Side-chain swaps in a minibinder against a Tobe domain protein

The target is a Tobe domain protein from Bacteroidota.

Target sequence: MDTLSKIYTRMNKIKGEIIAIKSSGSVSIVKINVNNHIISSILLENKGDSFIKIAAHVSVLFKETAVVIAKGTVANISLQNKFSGPIISLEKGAILSILTIHTALGNISSMITTNAVEQLKLSLNDTVTAMIKSNEIMLAV

Starting binder sequence: MRWASGNGLEQVDPSSAPALREAVRELRAEGNTIVFVFLVSAEDGDRVYEVIVEDEDGDVSSYAVLERRR

Computed backbone of the complex, before any changes:
């Protein structure tokens, strides 16, 4: 075996309750309630899981790198999970930046390029929309 | 440790490769609990694993572990 590097990425963790499940074949759409707001997830069949049921309490997990940021009005976009709020933390690196948005779901962190931060002119206290594709979400108990 | 996702990645045993076993041992020694282990890619004999862990404070993190072909 050769030299290995560990590369660390933080994940967002939000607790919620499953309130709807729609399945077709090996694919399910699962809706999770968090403080009367809905997270939509796409799940592919996996072995041995029986915890996906109405009323189950789950942790909703998604990587900081999976969170897309928009400034201004978001219309005509296929992303189902869109949550708005002010930027409460912005750490600019040379290439990558990490920002935290205070949303109705809680604080969501996003890792995007520093170029994107500059192009969008993102600053502390700006209101932005954090977006996550439904297939980037993991559910765990 | 039960999970479901839409990422389509294969879950693998933490002991299934030498580099993965070593990384998992180190992560556990640092106080982490292993939540998930995925095979992310396999190309030309190289394998990249993703290890999802939870620390003692409940914070969740993702690590990439590379196993290179000899």
């Amino acid at each position: 075996m050769d030299t290995l590097s560990k590369i660390y990425t933080r994940m967002n963790k939000i607790k919620g309750e499953i309130i709807a499940i729609k399945s077709s074949g090996s694919v399910s759409i699962v809706k999770i309630n968090v403080n009367n707001h809905i997270i939509s997830s796409i799940l592919l069949e996996n072995k041995g899981d029986s915890f996906i049921k109405i009323a189950a309490h789950v942790s909703v997990l998604f990587k900081e790198t999976a969170v897309v940021i928009a400034k201004g009005t978001v219309a005509n976009i296929s992303l189902q999970n869109k949550f708005s709020g002010p930027i409460i933390s912005l750490e600019k690196g040379a290439i990558l930046s990490i920002l935290t948005i205070h949303t109705a779901l809680g604080n969501i962190s996003s890792m995007i390029t520093t170029n994107a931060v500059e192009q969008l002119k993102l600053s502390l206290n700006d209101t932005v929309t954090a977006m996550i594709k439904s297939n980037e979400i993991m559910l765990a108990v | 440790m039960r999970w479901a996702s839409g990422n389509g990645l294969e879950q693998v045993d933490p002991s299934s490769a030498p580099a993965l076993r070593e990384a998992v041992r180190e992560l556990r020694a640092e106080g982490n609990t292993i939540v998930f282990v995925f095979l992310v890619s396999a190309e030309d004999g190289d394998r990249v694993y993703e290890v999802i862990v939870e620390d003692e404070d409940g914070d969740v993190s993702s690590y990439a572990v590379l196993e290179r072909r000899r």

All structures and outcomes here are computational predictions, and none comes from an assay.

Round 1 swaps V to M at position 60, in the binder's fourth strand, and is predicted to be neutral. The starting design, which serves as the first template, has no reliable placement on the target. In the variant, M60 pairs its backbone with target M11 and rests against target M11, K13 and L61, but these contacts bring no overall gain.

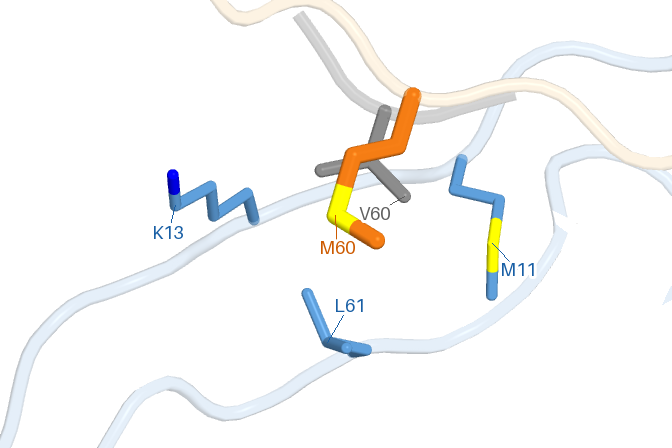
V to M at position 60 beside target M11, K13 and L61, with the old side chain gray, the new one orange and the target blue. Only one of the repeated predictions is pictured each time, with dashes for its possible hydrogen bonds; only those that persist from model to model count as bonds in the text.

Round 2 tries W to F at position 3, in the first strand. The prediction is again neutral. The smaller ring lies against target M138, though the template offers no dependable contacts to compare it with.

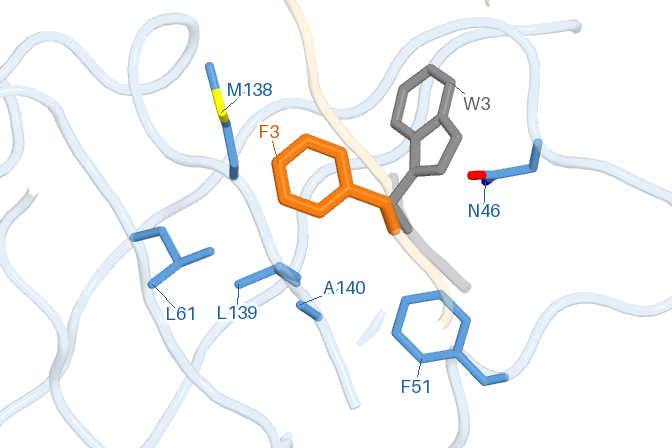
W to F at position 3, with target N46, F51 and M138.

In round 3, F to Y at position 36 is predicted to make no difference. The swap adds a hydroxyl to a ring in the second strand, and the binder's placement remains uncertain.

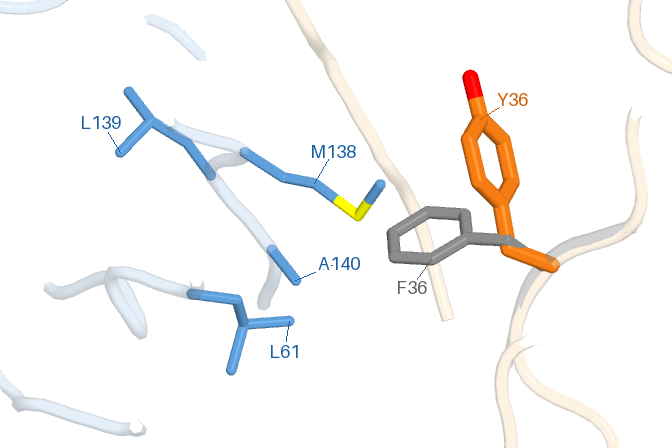
F to Y at position 36, with target M138, L139 and A140.

Round 4 swaps A to M at position 19, in the helix, with a neutral predicted effect. The side chain is longer and more hydrophobic, but neither version yields a trustworthy model of the complex.

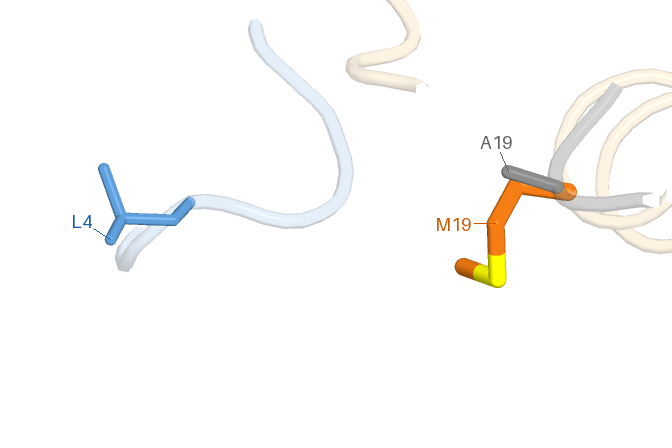
A to M at position 19, with target L4.

Round 5 makes E to Y at position 50, which is predicted to be deleterious. An aromatic ring replaces a negative charge in the third strand. With neither design reliably docked, contacts cannot explain the loss.

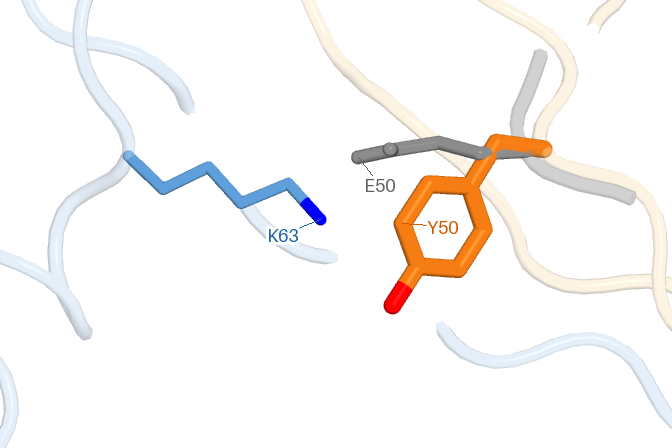
E to Y at position 50, with target K63.

Round 6 combines F to M at position 38, G to E at position 58 and R to K at position 68. The set is predicted to be neutral. These changes, in the second strand, fourth strand and a loop respectively, leave the docking unresolved, so the starting design is still the template.

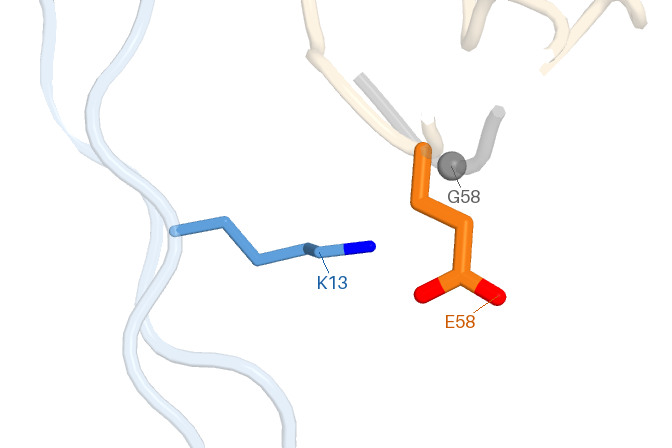
G to E at position 58, with target K13.

Round 7 swaps S to D at position 5, in the loop after the first strand. This is predicted to be strongly beneficial, and the variant becomes the template. The binder now has a defined position, with D5 forming a backbone hydrogen bond to target L44 and touching target M138. Serine has the same backbone groups, so that bond alone does not explain the gain. Aspartate may favor a loop shape that lines up the neighboring strand with the target.

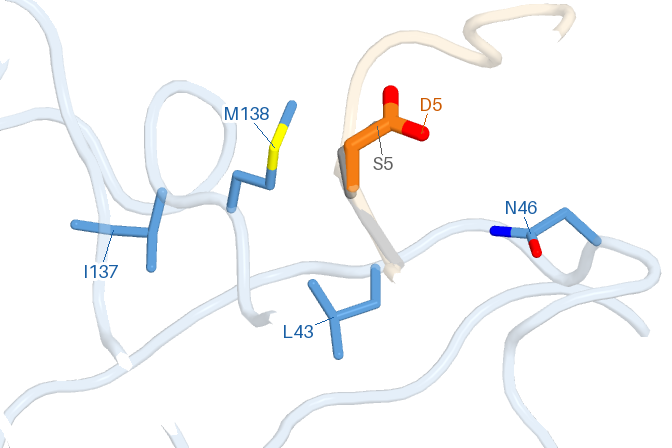
S to D at position 5, with target L43, N46, I137 and M138.

Round 8 brings together F to W at position 38, I to T at position 52 and V to A at position 60. The predicted effect is strongly deleterious. In the template, binder F38 and I52 both cover target M138, while binder I52 and V60 meet target M11. The variant loses its defined placement. A bulkier ring may crowd this hydrophobic patch, and threonine and alanine may underfill it, but no single swap can be blamed.

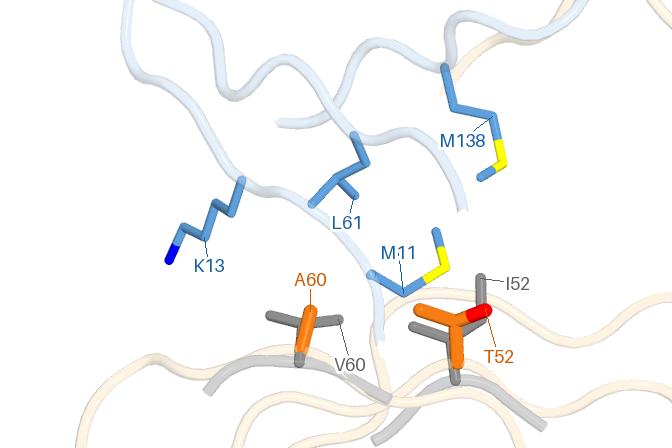
V to A at position 60 and I to T at position 52, with target M11, K13, L61 and M138.

Round 9 swaps W to S at position 3, A to V at position 4 and V to L at position 65, a combination predicted to be strongly deleterious. Template W3 lies against target N46 and M138, and A4 tucks against target L43 and I52 while pairing with the backbone of target L139. Binder V65 only grazes target S5. The variant no longer docks reliably. Losing the large ring or adding a branch at position 4 could each unsettle the first strand.

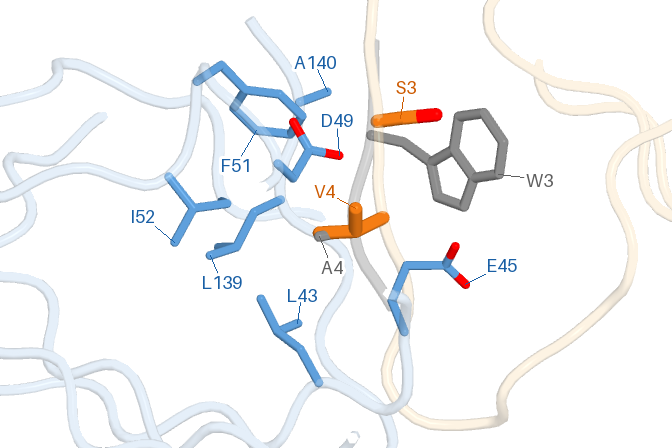
A to V at position 4 and W to S at position 3, with target L43, F51, I52 and L139.

In round 10, V to L at position 60 is predicted to be beneficial, giving a new template. The backbone bond and packing with target M11 remain, while the side chain trades contact with target K13 for target L61. Leucine's longer reach plausibly suits this nonpolar surface. Methionine also reaches it in round 1 without a gain, but that design lacks D5, so the benefit may depend on a well-seated binder.

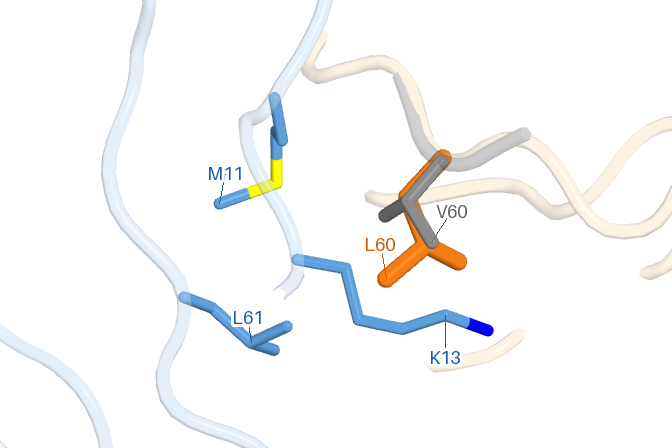
V to L at position 60, with target M11, K13 and L61.

Round 11 tries S to H at position 61, in the fourth strand, and the prediction is deleterious. Serine only brushes target Y8 through M11, whereas histidine hydrogen-bonds to target Y8 and leans on target Y8 and R10. The added contacts do not explain the result, though partly burying a polar ring may cost more than its bond repays.

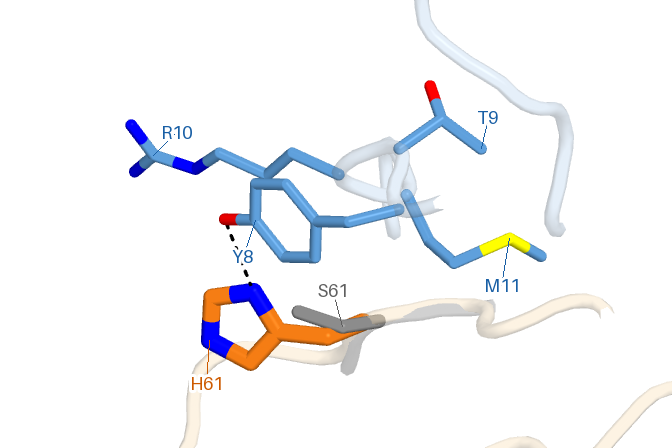
S to H at position 61, with target Y8, T9, R10 and M11.

Round 12 repeats W to F at position 3 on the current template, where it is predicted to be deleterious. Phenylalanine keeps the contact with target M138, but the hydrogen bond to target N46, which involves the backbone, disappears. A new contact between binder A23 and target L4 does not compensate. Tryptophan probably holds this strand in better alignment, an advantage that the poorly docked template of round 2 could not reveal.

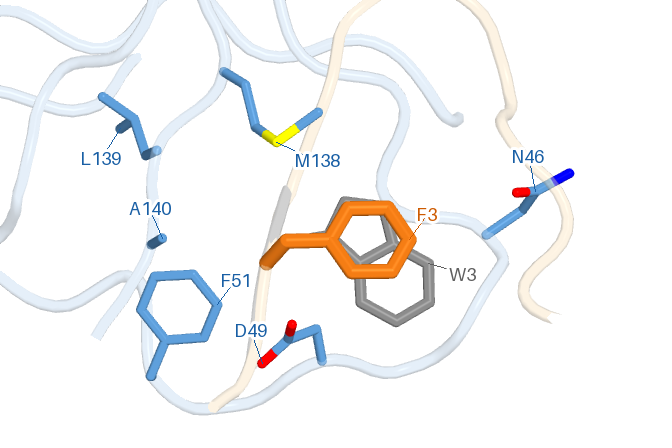
W to F at position 3, with target N46, D49, F51 and M138.

Round 13 combines A to L at position 4, E to D at position 30 and L to E at position 66. Together they are predicted to be strongly deleterious. Binder L4 retains alanine's contacts and also reaches target E45 and F51, and binder M1 gains target A140. However, the hydrogen bonds from binder R2 to target S50 and from binder W3 to target N46 vanish, suggesting that the larger side chain displaces the strand. Binder E66 also gives up leucine's backbone bond and packing with target S5, while position 30, in the helix, makes no lasting contact either way. The swaps' separate effects are unknown.

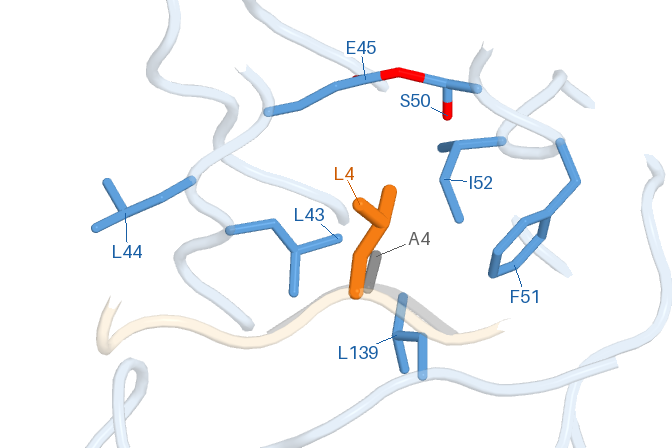
A to L at position 4, with target L43, E45, F51, I52 and L139.

Round 14 swaps L to H at position 66, in the fourth strand, and is predicted to be neutral. The backbone bond and packing with target S5 fade to a glancing contact. Binder N7 also loses its hydrogen bond to target N135, while binder M1 gains target V141. The contact with target S5 therefore seems dispensable, and the template stays unchanged.

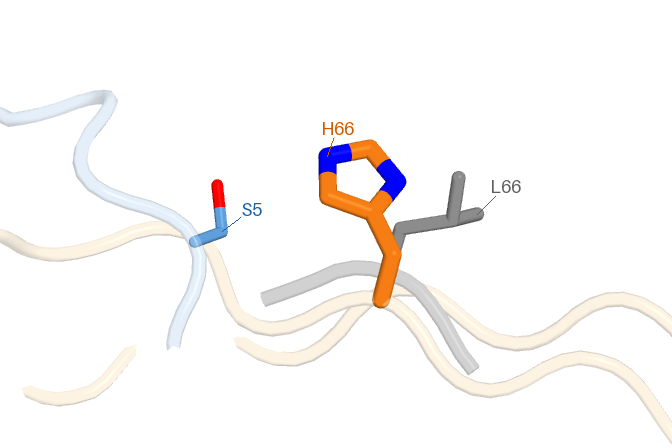
L to H at position 66, with target S5.

Round 15 makes L to W at position 60, S to L at position 61 and L to H at position 66. The trio is predicted to be beneficial and is carried forward. W60 keeps the backbone bond to target M11 and spans target M11, K13 and L61. Binder L61 settles against target Y8 and R10, the residues histidine reaches in round 11, but with a nonpolar side chain. H66 has no persistent contact, and binder W3 adds packing against target N46. Since H66 alone is neutral, the gain probably comes from position 60, position 61 or both.

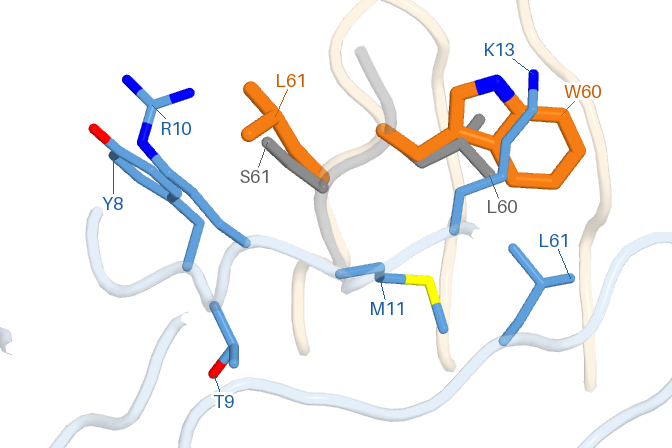
L to W at position 60 and S to L at position 61, with target Y8, R10, M11, K13 and L61.

Round 16 swaps W to F at position 3, D to G at position 5 and P to R at position 18. The predicted outcome is strongly deleterious. F3 keeps target M138 but loses target N46. G5 drops the backbone bond to target L44 and only skims target L43, I137 and M138, perhaps because glycine loosens the loop. In the helix, R18 forms a salt bridge with target D2 where proline had no steady contact, but binder E22 also comes near that negative charge. Binder N7 loses its bond to target N135 and binder S62 its contact with target M11, despite new packing by binder A4 and N7. The swap at position 3 is unfavorable alone in round 12, but the other shares cannot be separated.

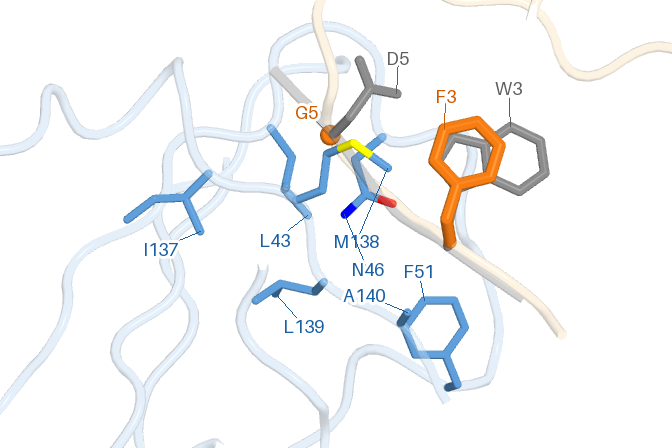
W to F at position 3 and D to G at position 5, with target L43, N46, I137 and M138.

The best design is the template from round 15, carrying D5, W60, L61 and H66. It has a confidently modelled interface and is predicted to bind far better than the start.

Final binder sequence: MRWADGNGLEQVDPSSAPALREAVRELRAEGNTIVFVFLVSAEDGDRVYEVIVEDEDGDWLSYAVHERRR

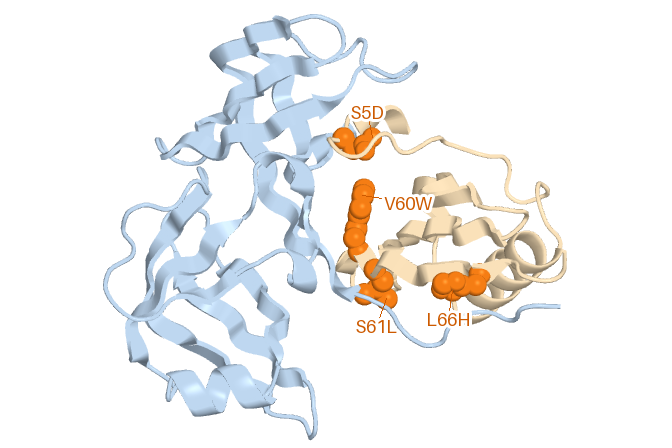
The final complex, with the target pale blue, the binder pale orange and the side chains that differ from the start as orange spheres.

The predictions favor a binder that pairs its backbone with the target in two places. Binder R2, A4 and D5 bond to target V141, L139 and L44, while binder W60 and S62 bond to target M11 and T9. In the first stretch, aspartate at position 5 is the clearest single gain, tryptophan at position 3 is preferred to phenylalanine, and position 4 appears best kept small. In the second, the models favor a large hydrophobic side chain at position 60 and, less certainly, leucine at position 61, while position 66 tolerates histidine.

Between these stretches, binder F36, F38 and I52 cover target A140, M138 and M11, and binder E50 and D59 form salt bridges with target K63 and R10. The predictions argue against tyrosine at position 50, histidine at position 61 and combinations that disturb the hydrophobic patch or the first strand and its loop, even when they add contacts.